# Side-chain swaps in a nanobody modelled against a DUF1579 domain-containing protein

The target was a DUF1579 domain-containing protein from Actinomycetes.

Target sequence: MDDELRRLDRLTGTWKVTGGVTGTTTYEWLDGGHFLVQRGVLDHDGHRVSMTEIIGRDHPFGEEPGTEIKARAYDADGNTLDYVYELDGDTLTIWGGFKGSPGYFRGTFDATGDRLTGDWVYPGGGYHAEMERIA

Starting nanobody (the binder), numbered sequentially along the chain: QVQLQESGGGLVQPGGSLRLSCIASGRILDSEIVGWFRQVPGKERTFVSGISWKDGSTYYVNSVKGRFTISRDRAKNTVYLQMNSLKPEDTAVYYCAAGRLFSSDFYWGQGTQVTVSS

The two are predicted to dock like this:
């Protein structure tokens, strides 16, 4: 299993999220196994919002797929947010907008693979986040 | 609609310096970051350095920290990248870009070639 996108299978399932945001999120593959979908309901500072995120490589029809694992999130407030995912061993990095961004998440799966602990970092702020698989 | 035009690329020996300029036509928003990406043929564009338009906070990837310095002149609508101690691995097309954090909808220039070769 040497495909970085397929290694994101580690995210599949339902997770309880705690820390700087709280709630529940679920990851599942779309048919065909080329896109991972996150659907969640998260509360940040008392503002509860649902979101859907599609994660995968760009593949213009008739061309080679891109190399980066890209994502776009859509939330109930109407925001669209873009990300780049990287998984290096047990370390998940989610760059805000583009690789190398000053806004990013970095976290590490524990030995069971059922707990992911990390931080969002961005100009002027940040928060700690923990995810625990519950199904 | 903002248009970006790069200049200052060229051929330089290892250890040398270049200064890239990026002039914007149109208004850069205070909420935007303006910066530089670079691309080696066959690879994706990668972030190099950026500067917050509002407060001038600067950002660098580790491979250029201490060697590159980004700055801006709000009055001239211009961003500069001073590149010192250049290495062959810095060889790339350098693109000026502007956009909001957490967005991939950046405005891009046409690029300027930087070649570091002995």
């Amino acid at each position: 299993m040497d495909d970085e996108l397929r290694r994101l299978d580690r995210l599949t399932g339902t997770w309880k999220v705690t820390g700087g945001v709280t709630g529940t999120t679920t990851y599942e593959w779309l048919d065909g196994g080329h896109f991972l979908v996150q659907r969640g309901v998260l509360d940040h500072d008392g503002h509860r919002v649902s979101m859907t995120e599609i994660i995968g490589r760009d593949h213009p029809f008739g061309e080679e797929p891109g190399t980066e694992i890209k994502a776009r999130a859509y939330d109930a407030d109407g925001n669209t947010l873009d990300y780049v995912y990287e998984l290096d061993g047990d370390t998940l990095t989610i760059w805000g907008g583009f690789k190398g961004s000053p806004g990013y998440f970095r976290g590490t799966f524990d030995a069971t693979g059922d707990r992911l602990t990390g931080d969002w970092v961005y100009p002027g702020g940040g928060y700690h986040a923990e995810m625990e698989r519950i199904a | 609609q903002v248009q970006l035009q790069e200049s200052g690329g060229g051929l330089v020996q290892p250890g040398g310096s270049l200064r890239l300029s990026c002039i914007a036509s149109g208004r850069i928003l205070d909420s935007e970051i303006v910066g530089w990406f670079r691309q080696v043929p066959g690879k994706e564009r990668t972030f190099v350095s950026g500067i917050s338009w509002k407060d001038g906070s600067t950002y660098y990837v580790n491979s250029v920290k201490g060697r590159f310095t980004i700055s801006r002149d709000r009055a001239k609508n211009t961003v500069y990248l001073q590149m010192n101690s250049l290495k062959p691995e810095d060889t790339a097309v350098y693109y000026c870009a502007a956009g909001r954090l957490f967005s991939s909808d950046f405005y891009w220039g046409q690029g300027t070639q930087v070649t570091v070769s002995s």

All structures and outcomes here came from computational prediction rather than measurement, and real binding may differ.

## 1. F102L

The swap F102L, in the binder's CDR3, made predicted binding weaker. F102 had lain against target Y83, G96, G103 and W120 while its backbone hydrogen-bonded to that of target D82. With leucine, the complex could not be modelled reliably. Glycines leave room for a flat ring to approach a strand closely, and a branched side chain probably filled this space less well. The starting design remained the baseline.

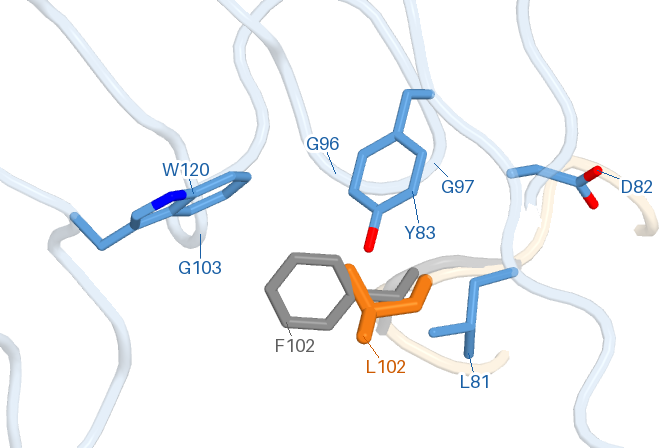
F102L near target Y83, G96, G103 and W120, with the old side chain in gray, the new one in orange and target residues in blue. Each close-up shows one of several predicted models, with close polar atoms joined by dashes; only those that persist from model to model count as bonds in the text.

## 2. S104F

Computed binding went up sharply with S104F, also in CDR3. The serine had contacted only target D82, through side-chain and backbone hydrogen bonds. Phenylalanine gave up the side-chain bond, kept the backbone one and spread across target K70, D82, Y83 and G97. Covering this broader surface, which includes the aliphatic stem of a lysine, was apparently worth more than one polar bond. The candidate became the baseline.

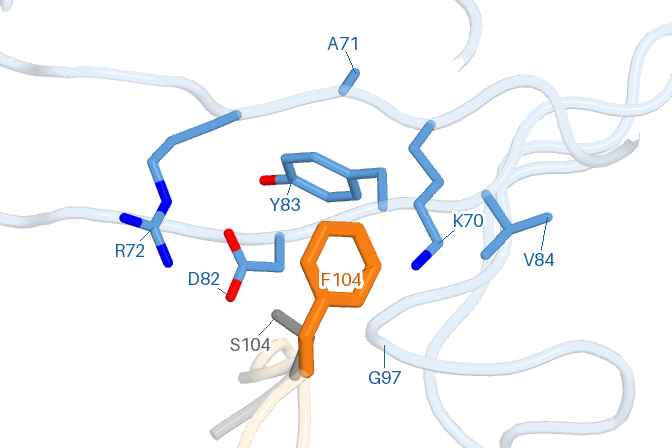
S104F beside target K70, D82, Y83 and G97.

## 3. F104K

F104K was predicted to destabilize the complex greatly. Lysine retained the backbone hydrogen bond and contact with target D82, but lost target K70, Y83 and G97 and brought a positive charge close to target R72. Binder F47 also lost contact with target G100. Reduced packing and charge repulsion may both have contributed, and F104 was kept.

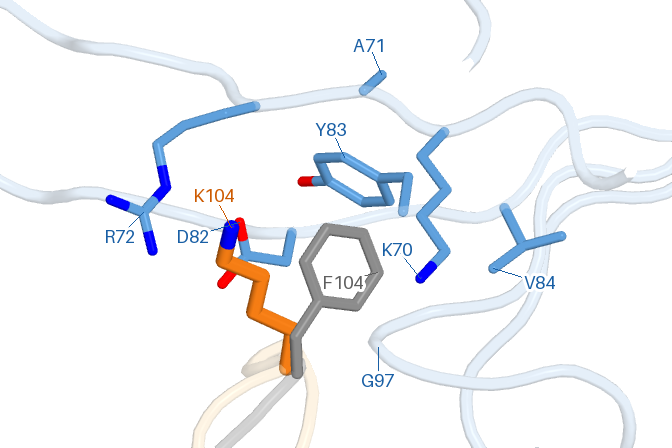
F104K with target K70, R72, D82 and Y83.

## 4. I33F

With I33F, in the binder's CDR1, predicted binding was stronger. Isoleucine had only grazed target P102, whereas phenylalanine rested against both F98 and P102 of that target loop. Binder F102 also gained a contact with target Y122. Aromatic rings pair well with proline and with other aromatics, so the longer reach of the ring plausibly explained the gain. F33 joined F104 in the baseline.

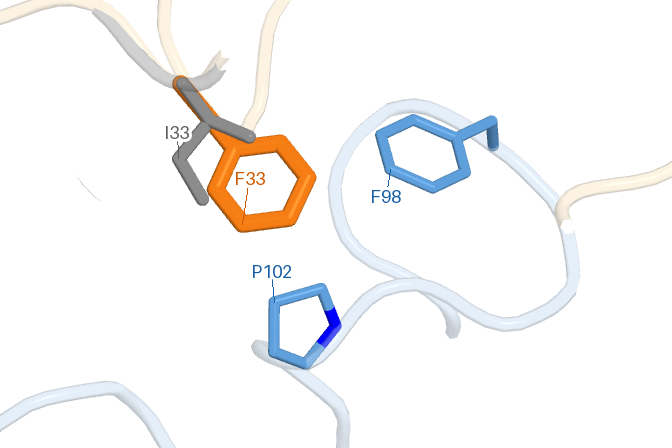
I33F next to target F98 and P102.

## 5. F106K

Computed binding fell steeply after the CDR3 swap F106K. F106 had been one of several binder aromatics surrounding target F98, and lysine made no consistent contact with the target. Elsewhere, binder F104 lost target K70 and Y83, and binder F102 lost target Y122. This suggested that the ring at 106 both covered F98 and helped position the rest of CDR3. The swap was dropped.

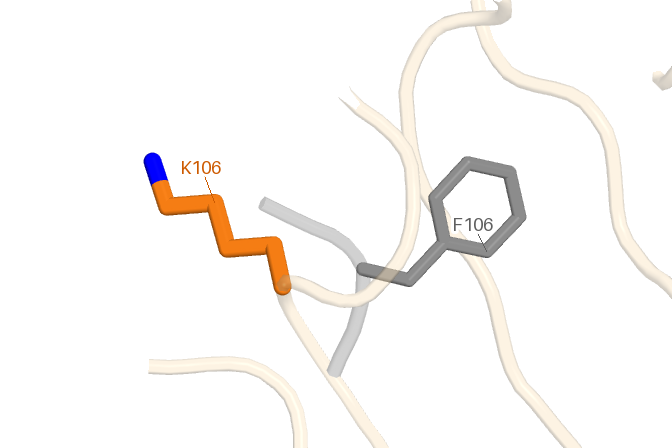
F106K, with the old binder superimposed on the new pose and no target residue near enough to be drawn.

## 6. F104Y

Predicted binding was weaker for the candidate carrying F104Y. Tyrosine preserved the phenylalanine's contacts with target K70, D82, Y83 and G97, including the backbone hydrogen bond, and added hydrogen bonds to the backbone of target A71 and Y83. The contacts alone did not explain the decline. Possibly the new bonds failed to repay the cost of removing water from the hydroxyl. The baseline was unchanged.

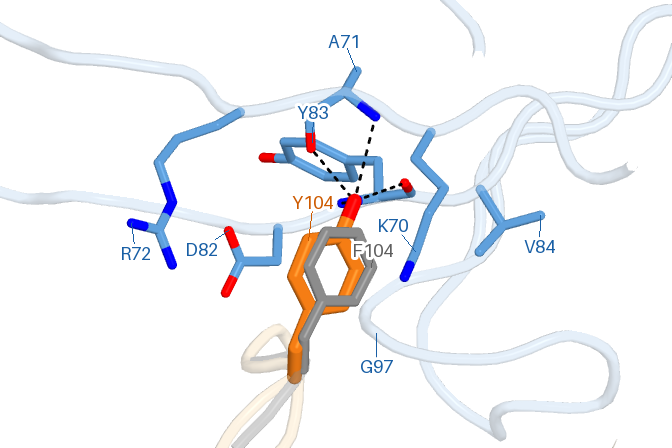
F104Y among target K70, A71, D82, Y83 and G97.

## 7. S52M

S52M, in the binder's CDR2, was predicted to stabilize the complex. Serine had scarcely reached target P123, while methionine packed against it, and binder F102 picked up a contact with target L81. A longer, flexible, nonpolar side chain probably suited the proline ring better than a short hydroxyl did. The baseline now carried F33, M52 and F104.

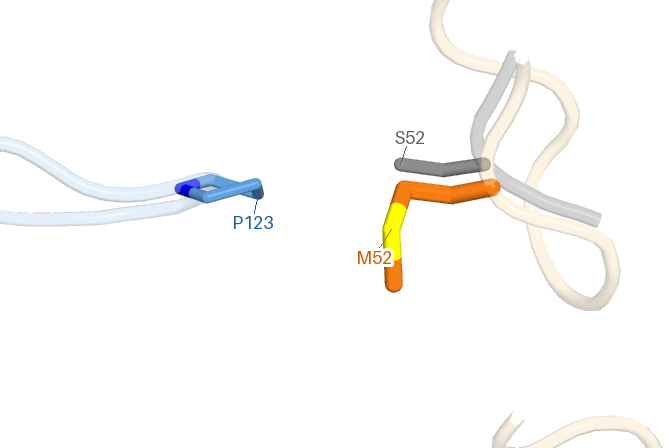
S52M alongside target P123.

## 8. F104M

The swap F104M sent computed binding far down. Methionine kept the backbone hydrogen bond to target D82 and touched target G97 and F98, but no longer packed against K70, D82 or Y83. Binder F102 also lost target L81. Hydrophobic character alone seemed insufficient here without the broad, flat face of a ring, and phenylalanine stayed.

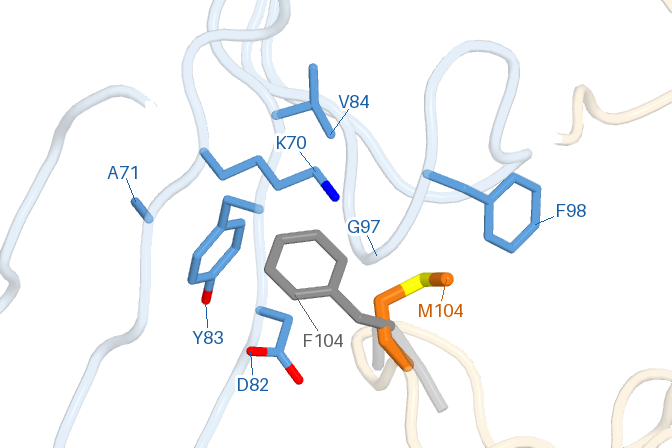
F104M with target K70, D82, Y83, G97 and F98.

## 9. S103D

S103D, in CDR3, weakened predicted binding. Binder S103 had made only glancing contact with target D82 and G97. Aspartate placed a negative charge near that of D82, so repulsion was a likely contributor, although losing the serine may have mattered in itself. The candidate was set aside.

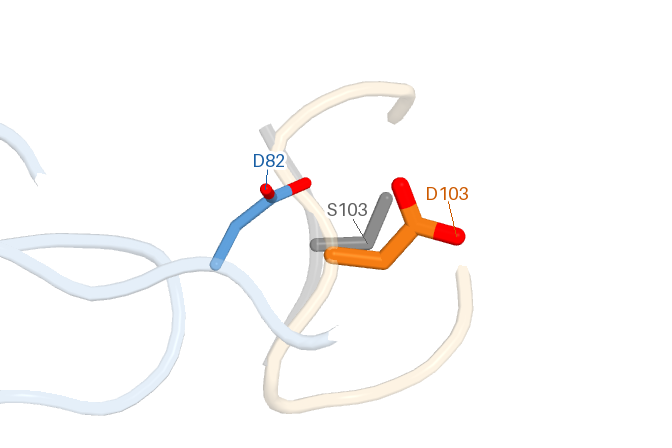
S103D near target D82.

## 10. S103A

Computed binding went down with S103A. Alanine brushed target D82 and G97 just as serine had, so the contacts offered no explanation. Because this swap added neither charge nor bulk, the serine hydroxyl may have helped shape the binder's CDR3 loop. The baseline retained S103.

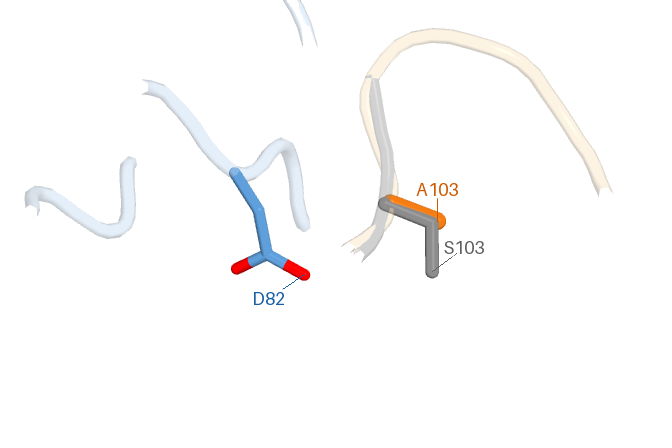
S103A near target D82.

## 11. F102H

Predicted binding was much weaker with F102H. In the baseline, binder F102 sat among target L81, Y83, G96, G103 and W120, with its backbone bonded to that of D82. The histidine candidate yielded no dependable arrangement of the two proteins. Its ring is flat but smaller and more polar, which presumably suited this largely nonpolar site poorly. F102 was kept.

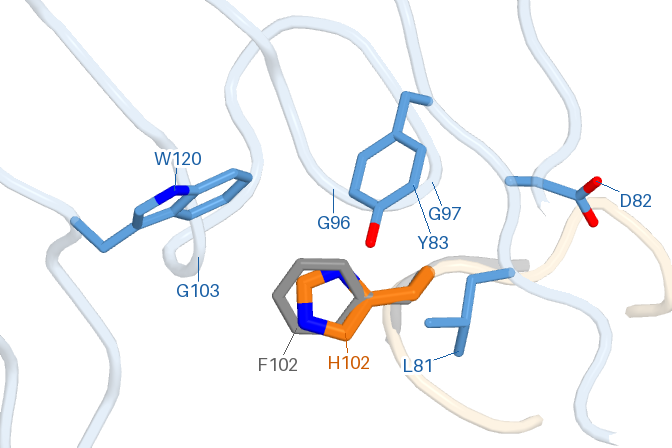
F102H with target L81, Y83, G96, G103 and W120.

## 12. F104E

F104E was predicted to destabilize the complex severely. Glutamate formed a salt bridge with target K70 and kept the backbone hydrogen bond to target D82, but it lay close to the like charge of D82 and lost the packing against K70, Y83 and G97.

The wider interface also shifted. Binder F33 and F47 left target F98, binder F37 and F47 met target P102, binder Y59 hydrogen-bonded to the backbone of target G124, and binder E44 moved away from the like-charged target E68. These gains apparently could not replace the lost aromatic packing, and the swap was not adopted.

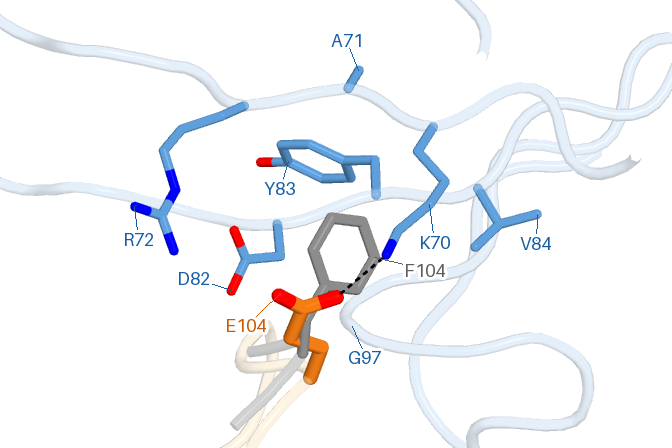
F104E beside target K70, R72, D82 and Y83.

## 13. F102S

A large drop in computed binding followed F102S. Serine removed the ring that had contacted target L81, Y83, G96, G103 and W120, and no trustworthy pose emerged. Together with the leucine and histidine results, this suggested that the site needed a side chain that was large, flat and nonpolar at once. The baseline stood.

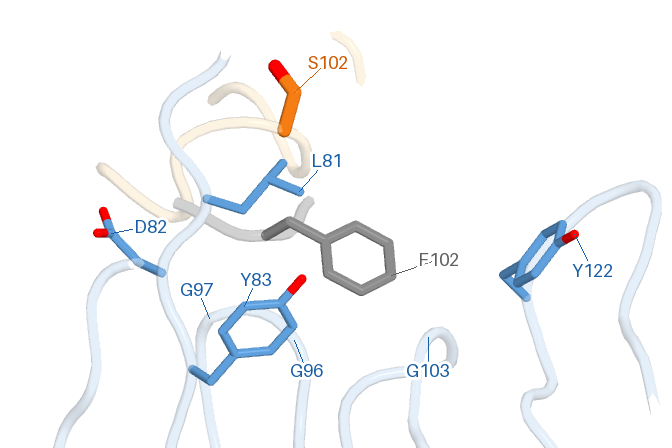
F102S, with the variant superimposed on the earlier design's pose, near target L81, Y83, G96, G103 and Y122.

## 14. S103F

The candidate with S103F had much weaker predicted binding. Serine had made light contact with target D82 and G97, but with phenylalanine the binder's placement was too uncertain to assign contacts. A bulky ring may have crowded the target strand or distorted CDR3. Serine, which had also fared better than aspartate and alanine, was retained.

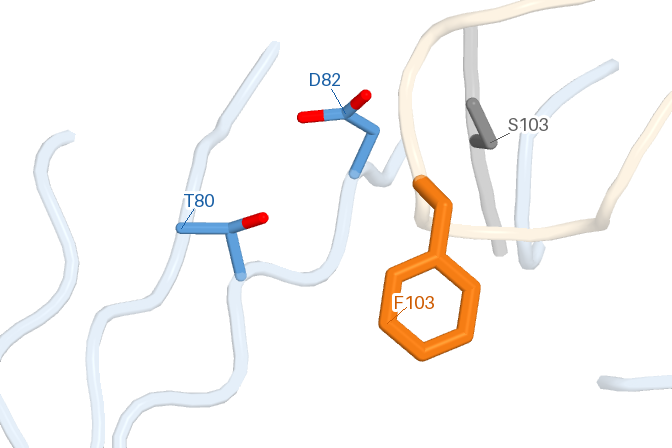
S103F, with the variant superimposed on the earlier design's pose, near target T80 and D82.

## 15. F104Y

Repeated on the baseline that now included M52, F104Y again lowered computed binding. This time tyrosine contacted only target T80, losing the phenylalanine's packing against K70, D82, Y83 and G97 and the backbone hydrogen bond to D82. Binder F102 also lost target L81. The two tyrosine models disagreed on the contacts, so the extra hydrogen bonds seen earlier looked unreliable. F104 stayed in place.

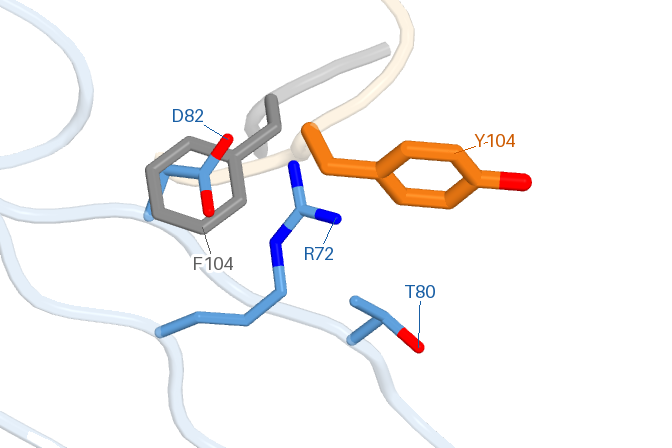
F104Y, with the old binder superimposed on the new pose, near target R72, T80 and D82.

## 16. F106W

F106W left predicted binding about the same. Tryptophan packed against target F98 as phenylalanine had, and its larger ring found no additional partner. Given the result with lysine, this position seemed to need a nonpolar or aromatic face more than one exact ring size. The baseline kept F106.

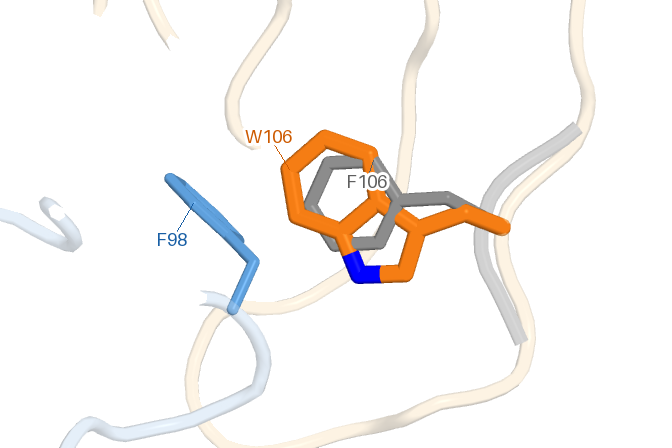
F106W against target F98.

## 17. D105E

Computed binding was essentially unchanged by D105E, in CDR3. Aspartate had no persistent contact with the target, and the longer glutamate only just reached target R72, without forming a salt bridge. Binder F102 lost its contact with target L81. Position 105 appeared peripheral to the interface, and the swap was not carried forward.

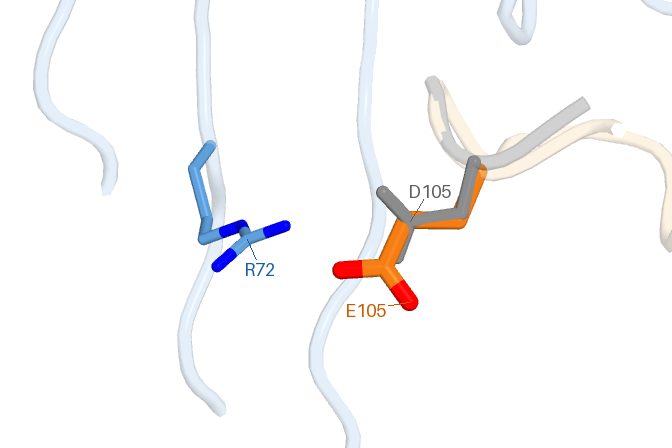
D105E near target R72.

## Final design and what the predictions favored

The best design came from candidate 7 and combined I33F, S52M and S104F. Its predicted binding was much stronger than that of the starting nanobody, and its interface was modelled with confidence.

Final sequence: QVQLQESGGGLVQPGGSLRLSCIASGRILDSEFVGWFRQVPGKERTFVSGIMWKDGSTYYVNSVKGRFTISRDRAKNTVYLQMNSLKPEDTAVYYCAAGRLFSFDFYWGQGTQVTVSS

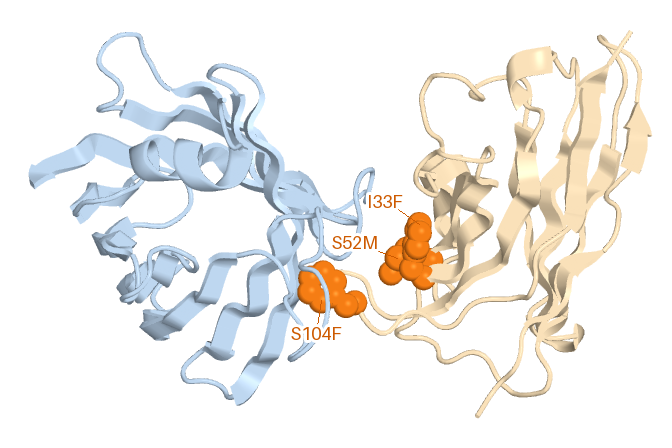
The whole final complex, with the target in pale blue, the binder in pale orange and the side chains that differ from the start as orange spheres.

The predictions favored two CDR3 phenylalanines against the target's strands. Binder F102 occupied the site formed by target L81, Y83, G96, G103 and W120, while binder F104 covered target K70, D82, Y83 and G97. Both made backbone hydrogen bonds to target D82. Between them, binder position 103 did best as serine.

The target's loops favored aromatic and other nonpolar partners. Target F98 was surrounded by binder F33, F37, F47, L101 and F106, with tryptophan an equivalent choice at 106. Target P102 was met by binder F33, Y59 and L101, and target P123 by binder M52, Y59 and L101. Of these binder positions, 37, 47, 59 and 101 were never varied, nor was binder E44, which remained near the like charge of target E68.

The predictions disfavored smaller or more polar side chains at binder position 102, aspartate, alanine or a bulky ring at 103, and lysine at 106. At 104, neither charge, nor methionine, nor an added ring hydroxyl matched phenylalanine, even when a salt bridge or extra hydrogen bonds appeared. Modelled binding improved where well-fitted nonpolar side chains extended existing contacts at 33, 52 and 104.